Engineer: The target is a DUF86 domain-containing protein from Pseudomonadota: MNKKQLRVPDRIQHMLEAVDNINLDIGNLTEEQFLADGKTQRAVIESIIVIGEAANRIMGLDPTIEQNHQEIWQQLRDAYEMRIVLTHEYFRVDPTIVWTTVKNHIPQLAHLLSRFCSDNYQSGCQ

The starting nanobody, numbered sequentially along its chain: QVQLQESGGGLVQAGGSLRLSCAASGNTYRVSVLGWYRQAPGKEREFVAAIFRNGVPGYADSVKGRFTISRDNAKNTVYLQMNSLKPEDTAVYYCASIANDYWGQGTQVTVSS

Computed backbone of the complex, before any changes:
């Protein structure tokens, strides 16, 4: 395991911290309440951007994930591309897309990466 | 190592419809959000629409309500249904990843008045 790969657990930890922030910020809001709550929307979008940046760094630090863990790689790529969408000058993101990301995709990403870290970097994960 | 190939362009009368296709091949797991951009002569390339792997779409304001983007993940193909076409929609339409690291060669759409 090279020096770059040893940094992957730190990026996963930063990603998981952003996931925790999303969960705290959403709390028990319904979709209807979230769509009316611009302050919470902005906080959650910031955390999704952090997740996408961490995903991009992980892909750069350990490119072997692409070949050895293709499902994880796809999740990392999806998170990175979501960051691009959220920061895009001309793509106006519907808040329902943000809600869908939080409810349908972020938990799976967090679960898969937590397990991946545990399986491959035990001493570096939590 | 993702190849994007557009098809379905052509000449159509104003008010008409056209359906563009973008077939992705190669390492398609490298691309989650695919979209359409267009460039008219003498103008900058502009975003048209994009669609996430999970099927959620996004649109530029200029095409909302007239264009519908969809995808068939089993076929690795993205579609752009263009209805109520206007002469202003005349352009070369490009399929591309949202990160702009993969591009098709483009397909011409010409809307006659």
């Amino acid at each position: 395991m090279n020096k770059k790969q040893l940094r992957v657990p730190d990026r996963i930890q930063h990603m998981l911290e952003a996931v925790d922030n999303i969960n705290l910020d959403i709390g028990n809001l319904t979709e209807e309440q979230f769509l009316a709550d611009g302050k919470t929307q902005r906080a959650v979008i910031e955390s999704i951007i952090v997740i996408g940046e961490a995903a991009n760094r992980i892909m750069g630090l350990d490119p072997t994930i692409e070949q050895n863990h293709q499902e994880i790689w796809q999740q990392l790529r999806d998170a990175y591309e979501m960051r691009i969408v959220l920061t895009h000058e001309y793509f106006r993101v519907d808040p329902t897309i943000v809600w869908t990301t939080v409810k349908n995709h972020i938990p799976q990403l967090a679960h898969l990466l937590s397990r991946f870290c545990s399986d491959n970097y035990q001493s570096g994960c939590q | 190592q993702v190849q994007l190939q557009e098809s379905g362009g052509g000449l159509v009368q104003a008010g008409g419809s056209l359906r563009l296709s973008c077939a992705a091949s190669g390492n398609t797991y490298r691309v989650s959000v695919l979209g359409w951009y267009r460039q008219a002569p003498g103008k900058e390339r502009e975003f048209v629409a994009a669609i996430f792997r999970n099927g959620v779409p996004g649109y530029a304001d200029s095409v909302k309500g007239r264009f519908t983007i969809s995808r068939d993940n089993a076929k690795n193909t993205v579609y752009l249904q263009m209805n109520s076409l206007k002469p202003e929609d005349t352009a070369v339409y490009y399929c591309a990843s949202i990160a702009n690291d993969y591009w098709g060669q483009g397909t011409q759409v010409t809307v006659s008045s």

Analyst: All structures and binding effects here are computed predictions, not measurements.

Engineer: Does D101E in the binder's CDR3 make the association less stable?

Analyst: No, predicted stability is about the same. Either acid forms a salt bridge with target R77, so the extra length seems tolerated. The starting design remains the parent for further substitutions.

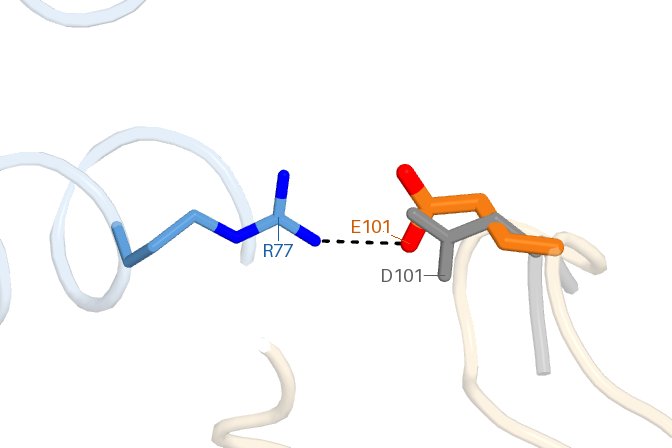
D101E beside target R77, with the old side chain gray, the new one orange and target residues blue. The close-ups each come from a single predicted structure, whose polar contacts are dashed; a bond that most other predictions lack is treated as absent in the text.

Engineer: Tighter or looser binding after V33K in CDR1 and I98W in CDR3?

Analyst: Far looser, as modelled. In the parent, both positions touch target V85, and I98 also meets target E81 and I84. Charge or bulk may disrupt this largely nonpolar contact, but the design cannot be placed reliably, leaving the cause uncertain.

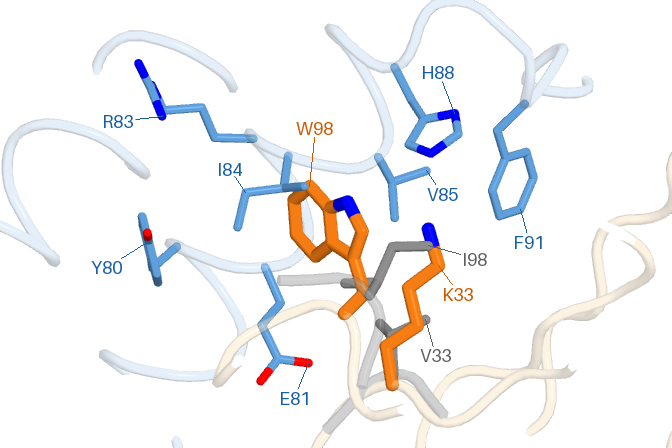
I98W and V33K laid onto the parent's pose, near target E81, I84 and V85.

Engineer: With R30S in CDR1 and A50Y in CDR2, would you call the binder stronger or weaker?

Analyst: Stronger, by prediction. S30 trades a salt bridge with target E66 for hydrogen bonds to target E66 and W73. Y50 keeps alanine's contact with target F91 and extends to V85, plausibly covering more hydrophobic surface. Either could be responsible, and both enter the new parent.

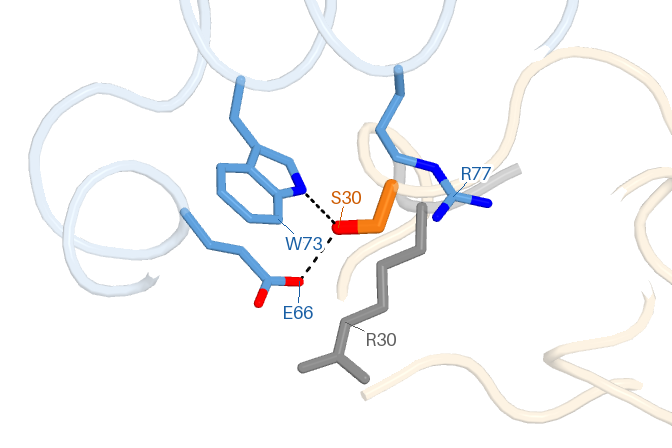
R30S with target E66, W73 and R77.

Engineer: Rate Y29R in CDR1 together with D101Y.

Analyst: Most likely very harmful to predicted binding. Y29 lies against target E66, Q70 and W73 and makes hydrogen bonds there, whereas arginine only rests on Q70. Y101 gives up the salt bridge to target R77. Both losses could matter.

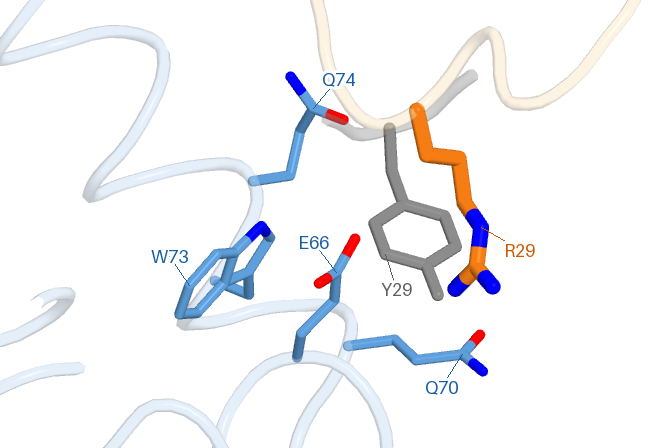
Y29R with target E66, Q70, W73 and Q74.

Engineer: Do Y50D and I98M make the association less stable?

Analyst: Yes, much less stable in the prediction. Both parent residues touch target V85 and F91, where aspartate's charge could be costly to bury. That remains an inference, since no dependable binding arrangement emerges.

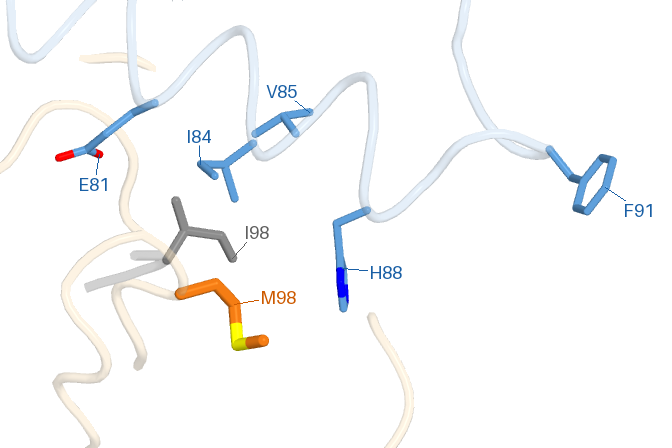
I98M with target E81, I84, V85 and F91.

Engineer: Tighter or looser after I98F alone?

Analyst: Predicted to be looser. The ring retains target I84 and V85 but exchanges E81 and F91 for H88. Branched isoleucine apparently fits in a way that hydrophobicity alone cannot reproduce.

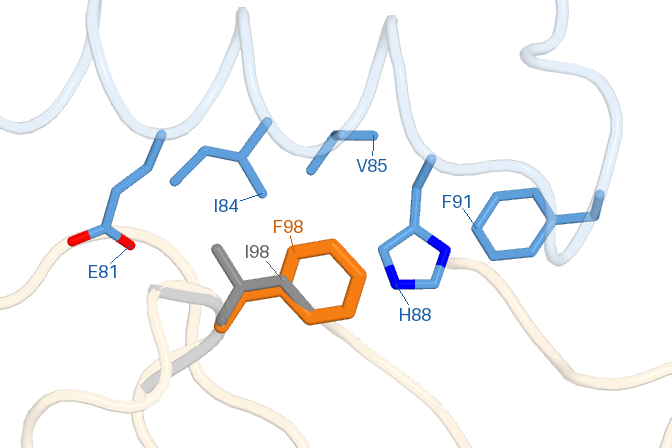
I98F with target I84, V85, H88 and F91.

Engineer: If I98F comes with S32K in CDR1, is the binder stronger or weaker than the parent?

Analyst: Far weaker, as computed. The parent's S32 hydrogen-bonds to target D78 and sits against E81. The drop exceeds that of I98F alone, suggesting lysine fits poorly despite the nearby acids, though the modelled complex is too uncertain to show how.

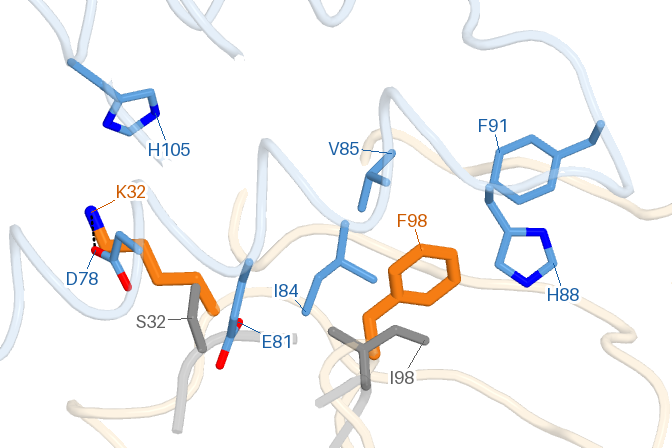
I98F and S32K with target D78, E81, I84 and V85.

Engineer: How do you rate V56W in CDR2?

Analyst: Most likely neutral for predicted binding. Tryptophan keeps valine's contact with target I97 and adds T100, with no evident benefit. The parent keeps valine.

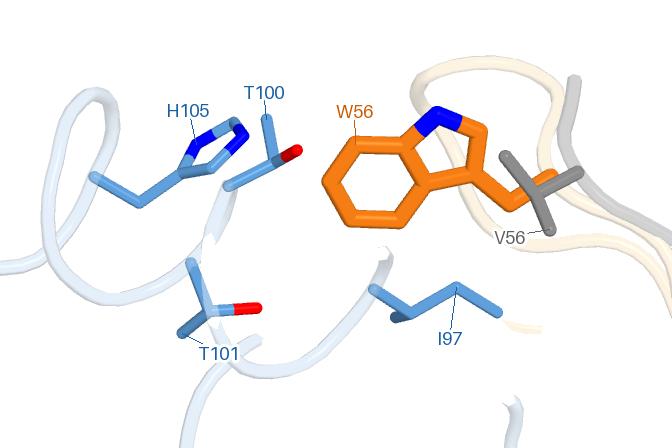
V56W with target I97 and T100.

Engineer: Do Y29A and I98K destabilize the association?

Analyst: Yes, severely in the model, and the binder shifts position. A29 only grazes target Q74, losing tyrosine's packing and hydrogen bonds. K98 leaves the patch around target V85 for H88. New contacts elsewhere, including a salt bridge from binder K64 to target D94, evidently fail to compensate.

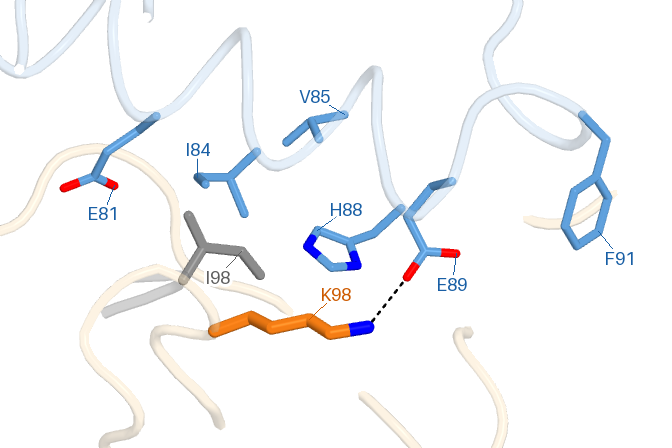
I98K with target I84, V85, H88 and F91.

Engineer: Tighter or looser after S30W?

Analyst: Looser, by prediction. Tryptophan adds packing against target E66, Q70 and W73, but serine's hydrogen bond to W73 disappears, as does binder Y29's to the target E66 backbone. The bulk may unsettle its neighbours.

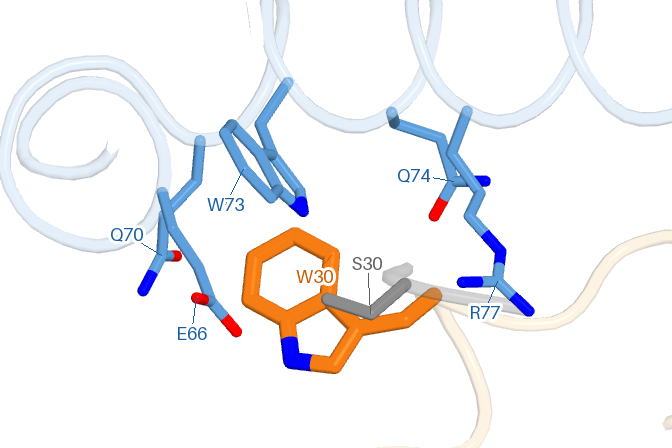
S30W with target E66, Q70 and W73.

Engineer: Would V31I in CDR1 with I98P give a stronger or weaker binder?

Analyst: A far weaker one is predicted. Position 31 loses an already marginal contact with target E81, while proline only skims target E81, I84, V85 and F91, where isoleucine packs. Proline may also distort the loop, though the two substitutions' effects cannot be separated.

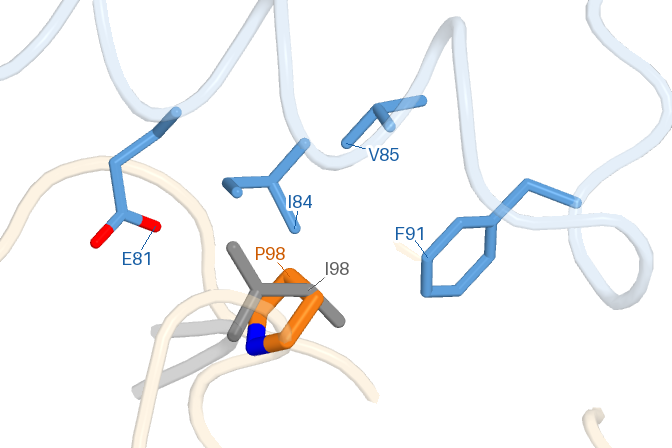
I98P with target E81, I84, V85 and F91.

Engineer: Rate N54F in CDR2.

Analyst: Most likely beneficial to predicted binding. Asparagine hardly reaches target T100 and H105, whereas phenylalanine settles against H105, probably because its flat ring suits the histidine's. This design becomes the parent.

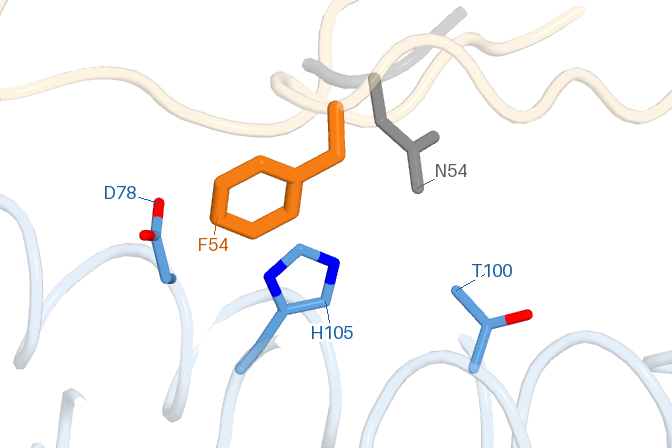
N54F with target D78, T100 and H105.

Engineer: Does combining V33A with V56W make the association less stable?

Analyst: No, it is predicted to become more stable. A33 sheds valine's packing on target E81 and V85 but keeps its backbone hydrogen bond to E81. Where V56 meets only target I97, W56 also covers M82, V85, L86, V93 and T101. Since V56W alone is neutral on an earlier parent, alanine may be making room for the ring, although binder F54 is now present too. Both substitutions carry forward.

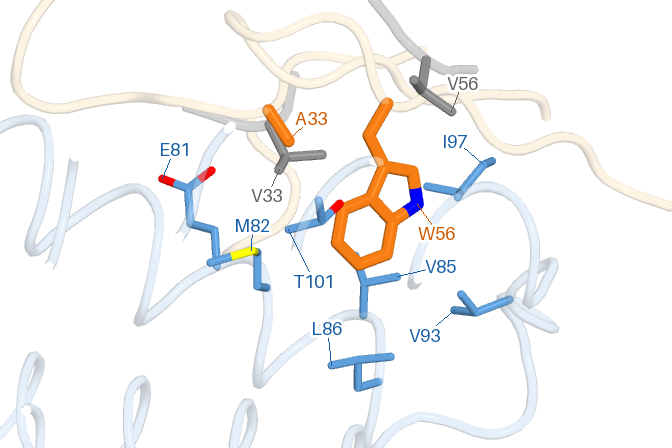
V56W and V33A with target E81, M82, V85, L86, V93, I97 and T101.

Engineer: Tighter or looser after the reversions S30R and A33V?

Analyst: Looser, as modelled. R30 regains its salt bridge to target E66 and V33 its packing on target E81. However, binder Y29 loses its hydrogen bond to target Q70, and framework F47 loses its hold on target Y90, which may outweigh those gains.

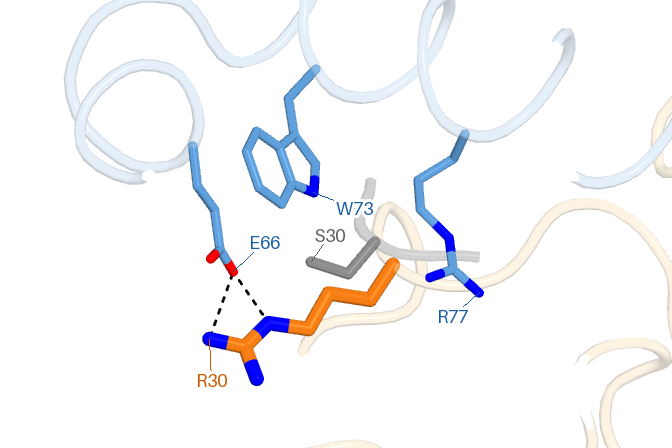
S30R with target E66, W73 and R77.

Engineer: Stronger or weaker with N27L in CDR1 and R53I in CDR2?

Analyst: Much weaker, by prediction. Neither new residue keeps steady contact with the target. N27 only brushes target E66, but R53 packs against target Q74 and forms a salt bridge with D78. Losing that charge pair is a plausible cause, though it is not isolated.

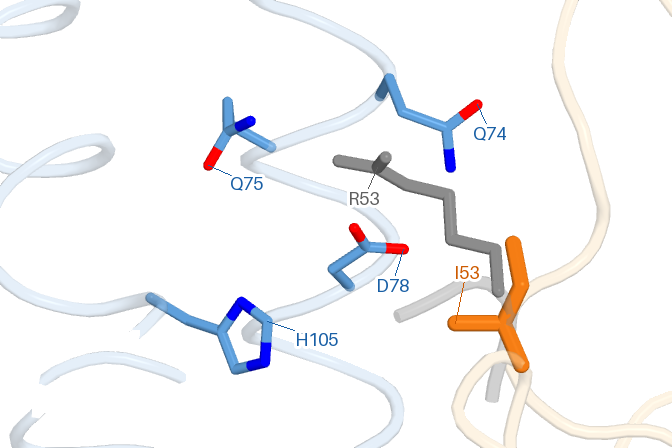
R53I with target Q74 and D78.

Engineer: Rate Y50A with W56V.

Analyst: Very harmful, most likely, to modelled binding. A50 retains only target F91, and V56 only target I97. Removing both rings presumably leaves much of the hydrophobic surface around target V85 uncovered.

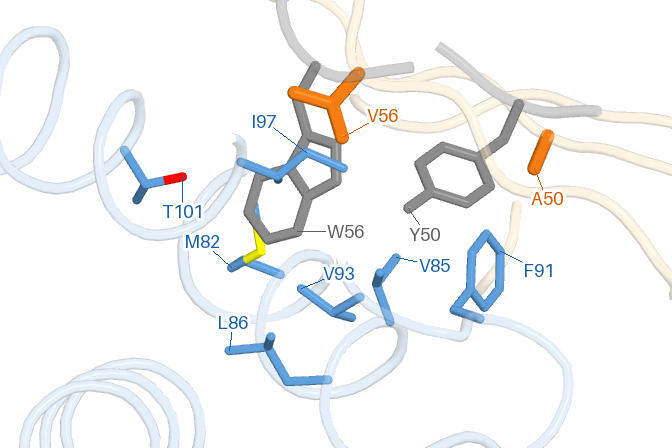
W56V and Y50A with target M82, V85, F91 and I97.

Engineer: Does F54H make the association less stable?

Analyst: Yes, predicted stability falls. Histidine still meets target H105 but loses D78 and M82, and binder W56 slips off target V85. Like asparagine, it may be too small or polar for this site.

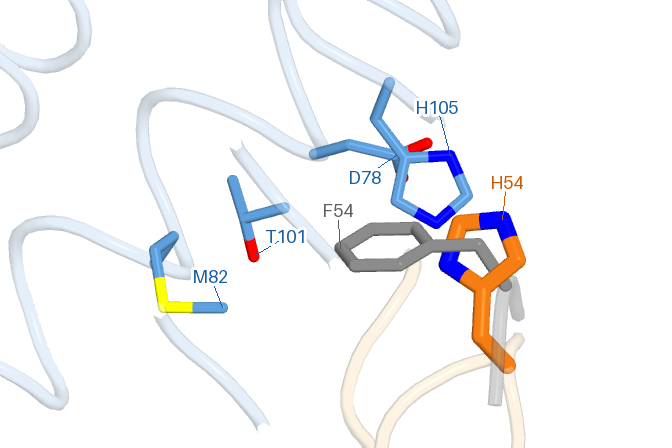
F54H with target D78, M82 and H105.

Engineer: Tighter or looser after Y29F and A33F?

Analyst: Looser is the prediction. F29 preserves tyrosine's packing but lacks its hydrogen bond to target Q70. F33 gains packing on target E81, M82 and V85 while binder F52 loses E81 and M82, suggesting competition for space. Either change could account for the decline.

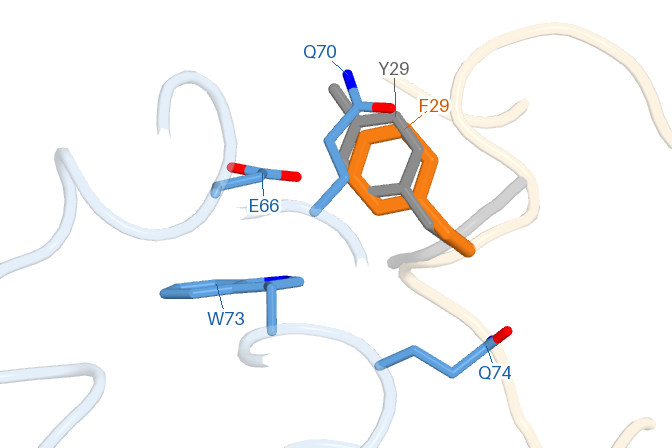
Y29F with target E66, Q70, W73 and Q74.

Engineer: Would F54L and P57R, both in CDR2, make a stronger or weaker binder?

Analyst: Weaker, as computed. Leucine holds target D78 and H105 but misses M82, and arginine abandons proline's contact with target I97. Both remove nonpolar packing, which may explain the result.

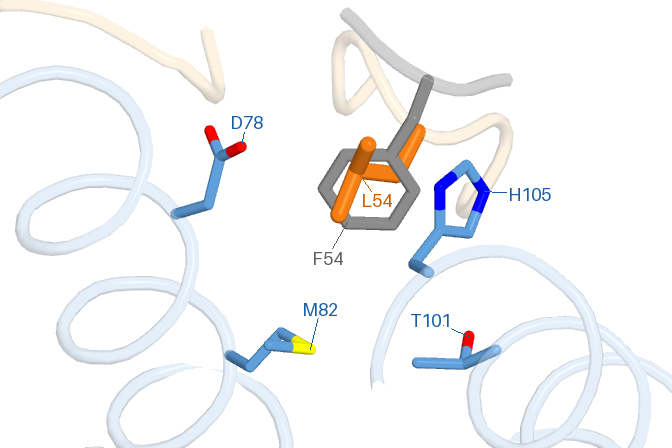
F54L with target D78, M82 and H105.

Engineer: Which design comes out best overall?

Analyst: The one carrying R30S, V33A, A50Y, N54F and V56W. It is predicted to bind far better than the start, with a confidently modelled interface: QVQLQESGGGLVQAGGSLRLSCAASGNTYSVSALGWYRQAPGKEREFVAYIFRFGWPGYADSVKGRFTISRDNAKNTVYLQMNSLKPEDTAVYYCASIANDYWGQGTQVTVSS

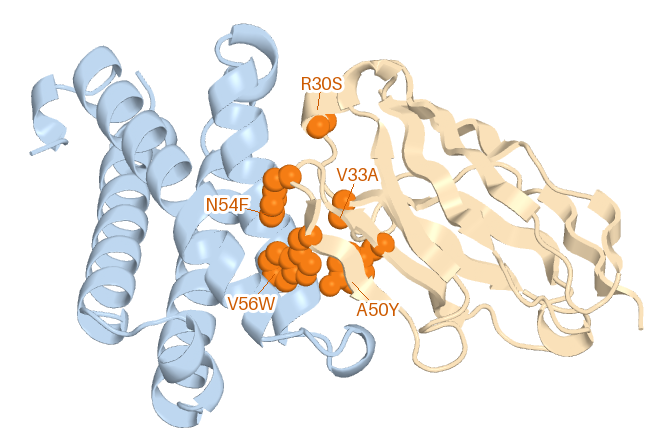
The final complex, with the target pale blue, the binder pale orange and side chains that differ from the start as orange spheres.

Engineer: What does this target want from a binder?

Analyst: The predictions favor aromatic coverage of its hydrophobic helical surface. Binder Y50 covers target V85 and F91, F52 meets target M82 and V85, F54 reaches target M82 and H105, and W56 spans the patch containing target L86, V93 and I97. Tryptophan's broad contact appears alongside a small alanine at binder position 33, so those two are best kept together. Framework F47 adds contact with target Y90 and F91, and isoleucine is the preferred shape at binder position 98.

Around that core, they favor matched polar groups: binder Y29 packing and hydrogen-bonding at target Q70, and small serines at 30 and 32 bonding to target E66 and D78. Binder R53, D61 and D101 pair with target D78, R92 and R77 respectively, with glutamate tolerated at 101.

They argue against bulk at binder positions 30, 32 and 33, charges in the hydrophobic patch, smaller residues in place of the aromatic rings, and removing the charges at 53 or 101. Many of these warnings rest on paired substitutions, so the clearest are those against I98F, S30W and F54H, each predicted to weaken binding on its own.